The target is a transporter from the Pseudomonas syringae group, possibly just one domain of it, and the binder is a nanobody.

Target sequence: MKWYPILGVFTLAIMVGANAADKVEVSNLTVTDTASGKIHYIQGTAHNVSGAPLGFVALTFKLYDSEDNVVGNALAVGQGIGTNENYKFSTGTTLEFSRVELSSIETQ

Starting nanobody: DVQLVESGGGLVQPGGSLRLSCAASGFTVSTYTMGWFRQAPGKEREFIGAIIANHAYAYYAVSEKGRFTISRDNSKNTLYLQMNSLRPEDTAVYYCAANSSVSPRFHDPSFYDYWGQGTLVTVSS

Numbering runs sequentially along each chain, not by an antibody scheme. The site lies mostly on the target's strands, including Tyr41, Phe56, Asn73 to Val77 and Thr91 to Thr93, with Ile39, Thr94 and Leu95 in loops. The nanobody meets it through CDR2 and CDR3. Nothing here is measured: all structures and effects on binding are computed. Each variant is made from, and compared with, the parent, meaning the best design so far.

## Position 104

Problem: Does leucine in place of Pro104 hurt the nanobody's binding?

Solution: Yes, it is predicted to hurt, so the parent stays. This CDR3 proline rests against the target's Leu75 and Glu106, and with leucine the nanobody cannot be placed reliably. Proline is compact and restricts the backbone, so its shape may matter more than its hydrophobicity.

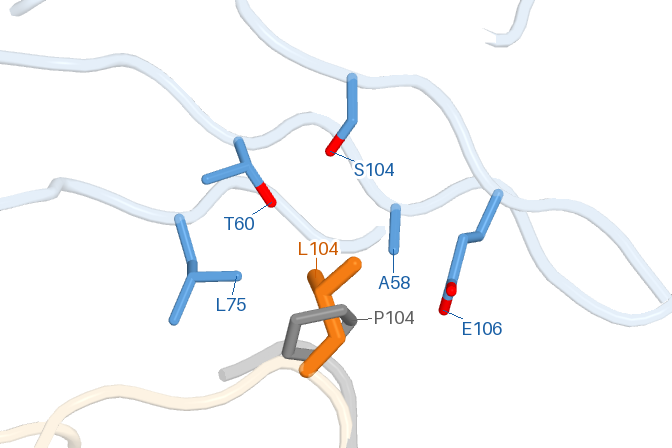
Leucine (orange) in place of Pro104 (gray), with target residues in blue, including Leu75 and Glu106. The close-ups each come from a single predicted structure, whose polar contacts are dashed; the text goes by what most predictions agree on, which may be fewer bonds.

## Positions 54, 55 and 56

Problem: Does putting glycine in place of Asn54, serine in place of His55 and valine in place of Ala56 reduce binding?

Solution: Yes, predicted binding drops, and the variant is set aside. In the parent's CDR2, Asn54 pairs backbones with target Thr94, His55 hydrogen-bonds to target Thr91 and the Leu75 backbone, and Ala56 grazes target Gly92. The variant has no dependable structure, and no single change can be blamed.

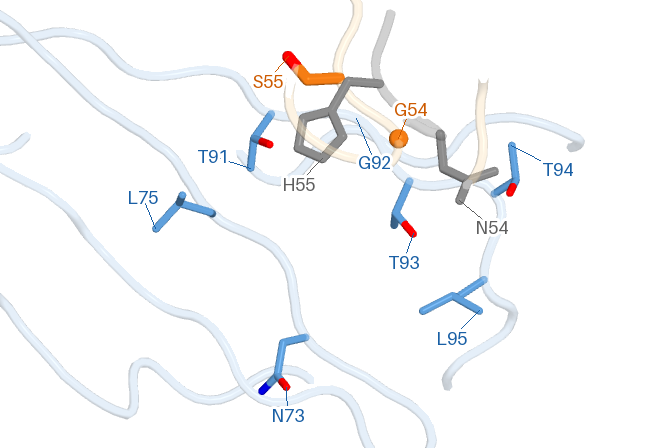
Glycine in place of Asn54 and serine in place of His55, near target Leu75 and Thr91 to Leu95.

## Position 59

Problem: Would the variant with valine in place of Tyr59 outcompete the parent?

Solution: Plausibly not; they are modelled as evenly matched, and tyrosine stays. Valine keeps this CDR2 position's contact with target Val77 but has no hydroxyl to bond with the backbone of target Leu75. The nanobody's Tyr57 takes over that bond, which may compensate.

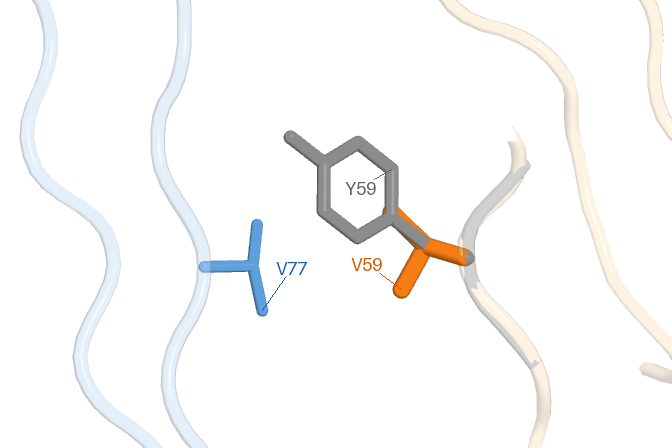
Valine in place of Tyr59 beside target Val77, with the parent laid onto the new pose.

## Positions 52, 57 and 107

Problem: If we put leucine in place of Ile52, arginine in place of Tyr57 and phenylalanine in place of His107, do we lose affinity?

Solution: No, predicted affinity is kept, though without a gain the parent stays. In CDR2, Leu52 still meets target Leu75, while Arg57 gives up target Tyr41 and only brushes Ser90. CDR3 loses the contacts of position 107 with target Phe56 and of Val102 with target Asn73. Perhaps offsetting this, the nanobody's Ala56 pairs backbones with target Gly92, and its Val62 reaches target Gln79.

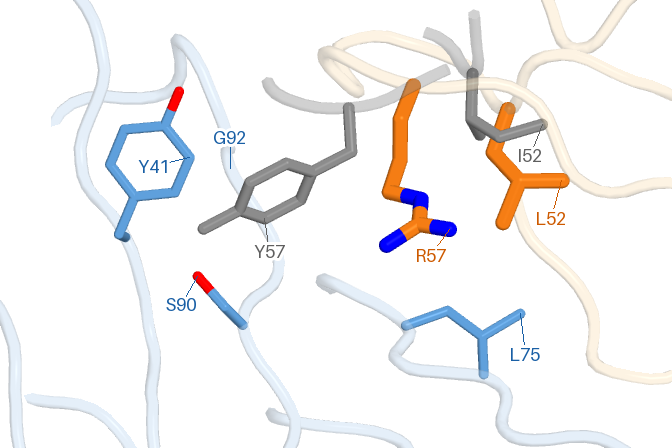
Arginine in place of Tyr57 and leucine in place of Ile52, with target Tyr41, Leu75, Ser90 and Gly92.

## Positions 102, 103 and 104

Problem: Do alanine in place of Val102, arginine in place of Ser103 and serine in place of Pro104 hurt binding?

Solution: Yes, modelled binding suffers, and none is kept. In the parent, this CDR3 stretch covers target Asn73, Leu75 and Glu106, with little help from Ser103. Trimming the valine and removing the proline ring may loosen that fit, but the variant's placement is too uncertain to tell.

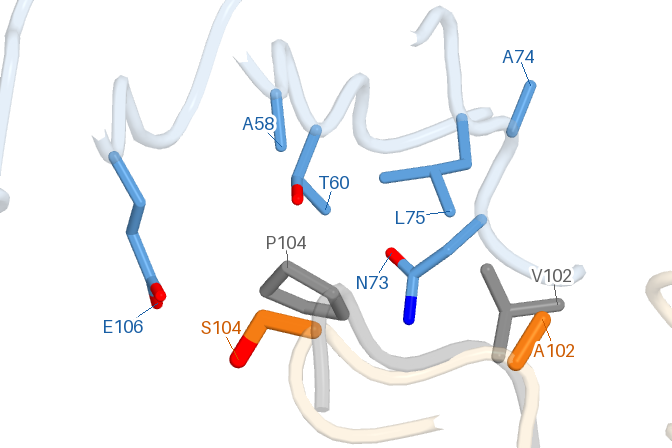
Serine in place of Pro104 and alanine in place of Val102, laid onto the parent's pose near target Asn73, Leu75 and Glu106.

## Position 104 again

Problem: Does glutamate in place of Pro104 reduce binding to the target?

Solution: Yes, it reduces computed binding, so proline stays. No clear bound arrangement emerges. A negative charge is probably unwelcome beside the target's hydrophobic Leu75 and acidic Glu106, but uncharged leucine also loses here, which points to the missing ring as a shared cause.

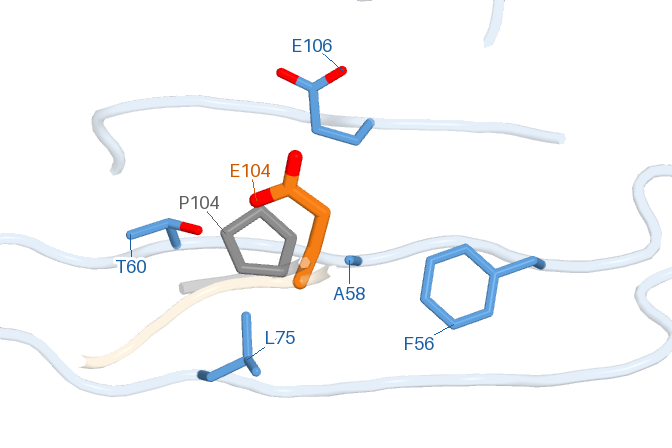
Glutamate in place of Pro104, with target Phe56, Leu75 and Glu106.

## Positions 59, 104 and 106

Problem: Would a variant with valine in place of Tyr59, aspartate in place of Pro104 and glycine in place of Phe106 outcompete the parent?

Solution: No, it is expected to lose, and it is dropped. Its contacts cannot be assigned, but valine at 59 is tolerated alone, so suspicion falls on CDR3. There, aspartate would bring another acid toward target Glu106, and glycine removes the ring that covers target Leu75 and Val77.

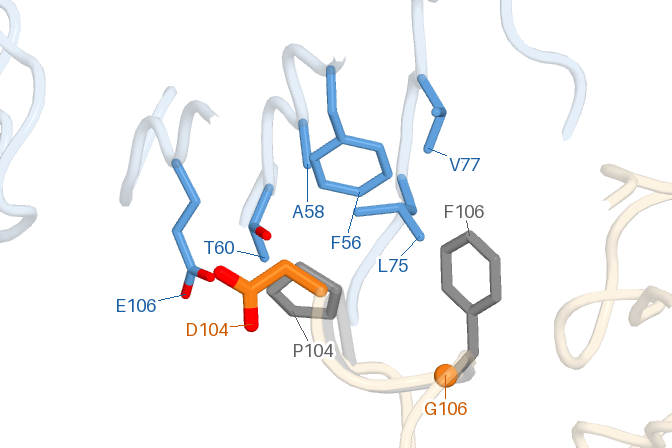
Aspartate in place of Pro104 and glycine in place of Phe106, laid onto the parent's pose near target Leu75, Val77 and Glu106.

## Position 52

Problem: If we put threonine in place of Ile52, do we lose affinity?

Solution: Yes, predicted affinity falls, and isoleucine is retained. Ile52 lies against target Leu75, whereas the variant finds no convincing fit. Threonine is smaller and more polar, and leucine preserves this contact in an earlier variant, so the position seems to want a medium-sized aliphatic side chain.

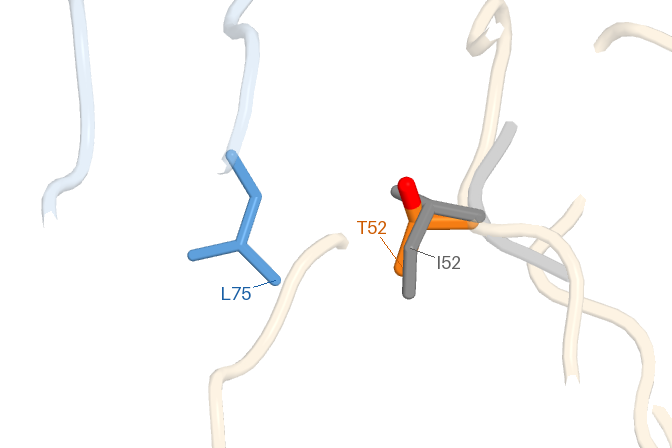
Threonine in place of Ile52, beside target Leu75.

## Positions 52, 59 and 104

Problem: Do phenylalanine in place of Ile52, methionine in place of Tyr59 and threonine in place of Pro104 hurt binding?

Solution: Yes, the prediction is weaker binding, and the parent stands. All three original residues contact target Leu75, and the variant cannot be positioned with confidence. Losing proline might suffice, although extra bulk at 52 or the missing hydroxyl at 59 could contribute.

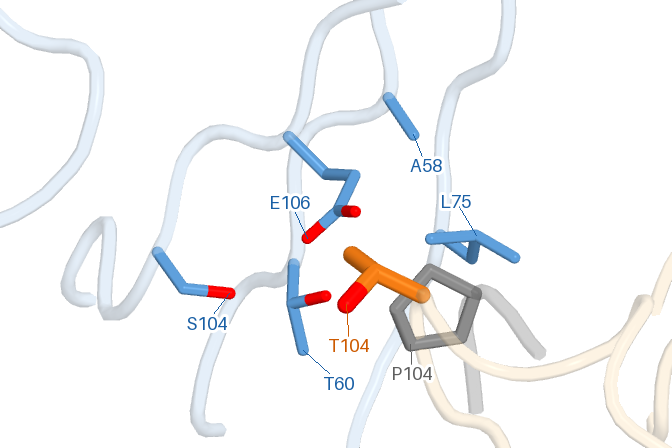
Threonine in place of Pro104, with target Ala58, Thr60, Leu75 and Glu106.

## Position 103

Problem: Does tyrosine in place of Ser103 reduce binding?

Solution: No, predicted binding holds, and with nothing gained serine stays. Either residue only skims target Leu75. This CDR3 side chain probably points away from the interface, where a large ring neither clashes nor helps.

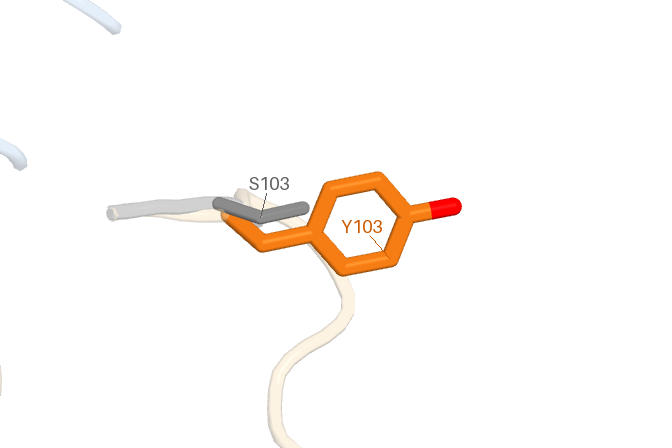
Tyrosine in place of Ser103, with no target residue near enough to draw.

## Positions 57, 106 and 107

Problem: Would a variant with tryptophan in place of Tyr57, leucine in place of Phe106 and tryptophan in place of His107 outcompete the parent?

Solution: No, as modelled it would plausibly lose, so it goes no further. The parent sets Tyr57 against target Tyr41, Phe106 against target Leu75 and Val77, and His107 against target Phe56. The tryptophans may crowd the surface, or leucine may cover too little of it; without a trustworthy structure, the cause stays open.

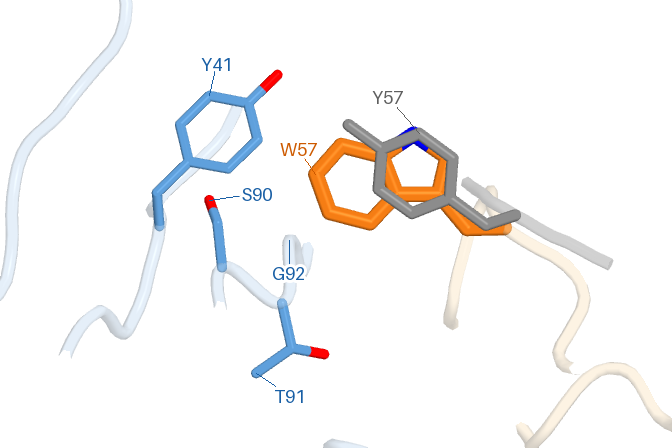
Tryptophan in place of Tyr57, with target Tyr41 and Ser90 to Gly92.

## Position 56

Problem: If we put valine in place of Ala56 on its own, do we lose affinity?

Solution: No, we gain a great deal of predicted affinity, and this variant becomes the parent. Where alanine hardly reaches target Gly92, valine nestles against Gly92 and Ile39 and forms a backbone-to-backbone hydrogen bond with Gly92. Framework Val62 also meets target Gln79. Branched valine favors an extended backbone, which may help the pairing while adding hydrophobic contact. Its earlier loss in combination therefore probably traces to the changes at 54 or 55.

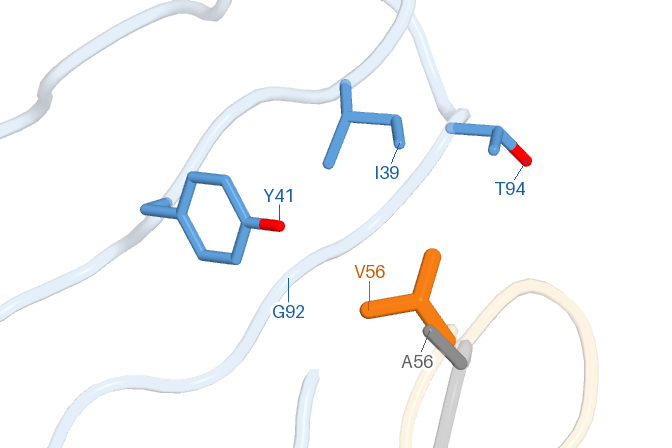
Valine in place of Ala56, with target Ile39, Tyr41, Gly92 and Thr94.

## Position 55

Problem: Does glutamine in place of His55 hurt binding?

Solution: No, it is predicted to help greatly, and Gln55 joins Val56 in the parent. In the previous parent, His55 touches target Ala74 and bonds to the Leu75 backbone, but no longer to Thr91. Glutamine keeps those contacts, restores the bond to target Thr91 and leans on Leu75, while the nanobody's Val102 gains contact with target Ala74. A flexible amide may bridge these strands more easily than a rigid ring.

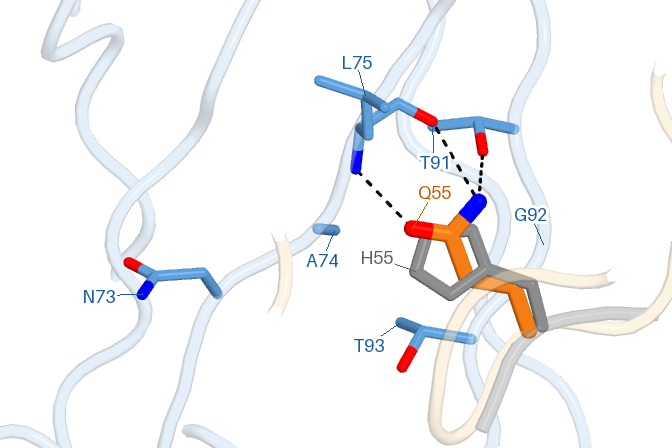
Glutamine in place of His55, with target Ala74, Leu75 and Thr91.

## Positions 29, 54 and 99

Problem: Do phenylalanine in place of Val29, glycine in place of Asn54 and serine in place of Asn99 reduce binding?

Solution: Yes, computed binding falls sharply, and the parent is unchanged. No reliable complex emerges. Val29 in CDR1 and Asn99 in CDR3 have no lasting target contact, whereas Asn54 bonds through its backbone to target Thr93 and Thr94 and touches Leu95. Glycine, now present in two losing variants, may make CDR2 too flexible, though the other changes could disturb the loops indirectly.

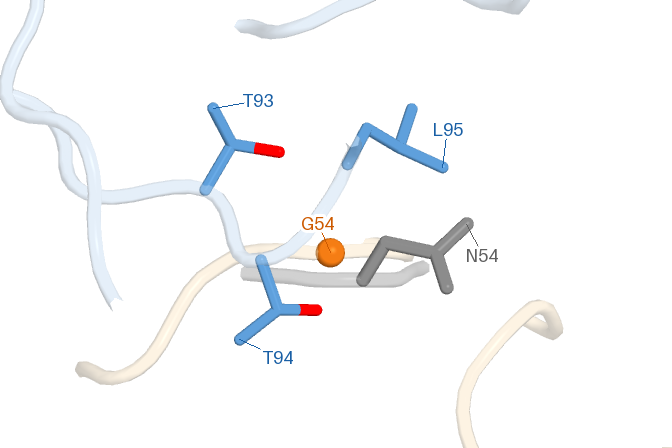
Glycine in place of Asn54, laid onto the parent's pose beside target Thr93, Thr94 and Leu95.

## Position 56 again

Problem: Would the variant with leucine in place of Val56 outcompete the parent?

Solution: Plausibly not; the prediction is a draw, and valine stays. Leucine still reaches target Ile39 but loses the packing and backbone bond with Gly92, and the nanobody's Tyr57 leaves target Tyr41. The contacts do not explain why these losses cost so little.

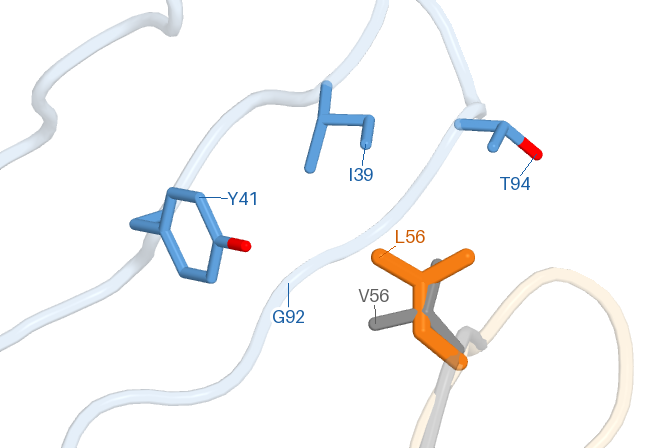
Leucine in place of Val56 near target Ile39, Tyr41 and Gly92, with the parent laid onto the new pose.

## Positions 54, 57 and 107

Problem: If we put serine in place of Asn54, alanine in place of Tyr57 and arginine in place of His107, do we lose affinity?

Solution: No, predicted affinity rises, and all three changes are kept. Ser54 preserves the backbone bonds to target Thr93 and Thr94 and the contact with Leu95. Ala57 gives up target Tyr41. Arg107 still lies against target Phe56, and its long side chain adds a hydrogen bond to target Gln108. That bond may contribute, but no variant isolates it.

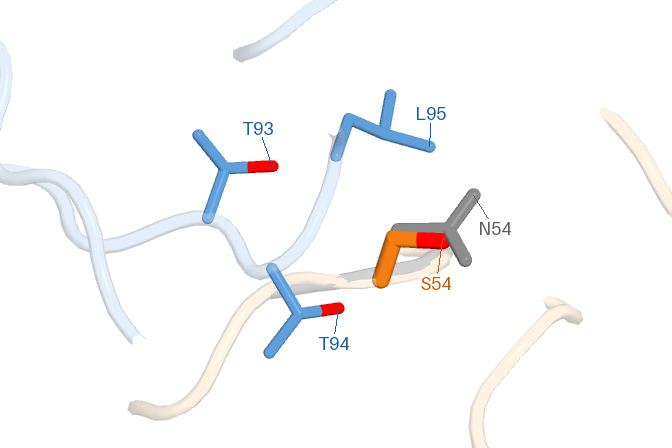
Serine in place of Asn54, with target Thr93, Thr94 and Leu95.

## What the target wants

The best design has serine in place of Asn54, glutamine in place of His55, valine in place of Ala56, alanine in place of Tyr57 and arginine in place of His107. It is predicted to bind far better than the start.

Final nanobody: DVQLVESGGGLVQPGGSLRLSCAASGFTVSTYTMGWFRQAPGKEREFIGAIIASQVAAYYAVSEKGRFTISRDNSKNTLYLQMNSLRPEDTAVYYCAANSSVSPRFRDPSFYDYWGQGTLVTVSS

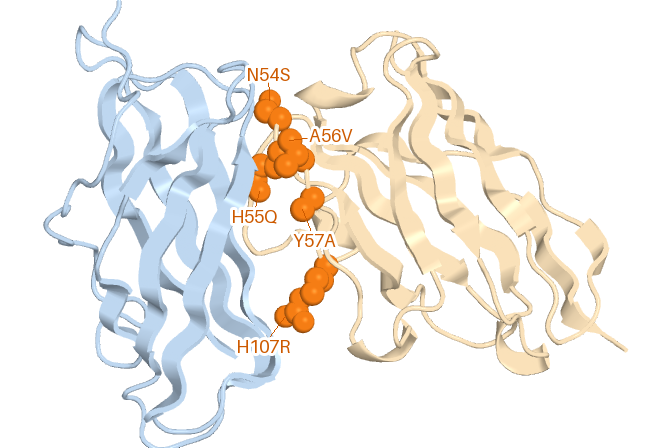
The whole final complex, with the target pale blue, the nanobody pale orange and side chains that differ from the start as orange spheres.

The predictions favor a CDR2 whose backbone pairs with target Gly92 and Thr94. The clearest gains come from valine at 56, reaching target Ile39, and glutamine at 55, linking target Leu75 and Thr91. Leucine also serves at 56, and either serine or asparagine at 54.

They also favor hydrophobic cover around target Leu75 and Val77: isoleucine or leucine at 52, proline at 104 and probably phenylalanine at 106. Arginine at 107 appears to suit target Phe56 and Gln108, while nanobody positions 57, 59 and 103 allow some variety. The changes to avoid are replacing Pro104, putting a small polar residue at 52 and, less certainly, putting glycine at 54.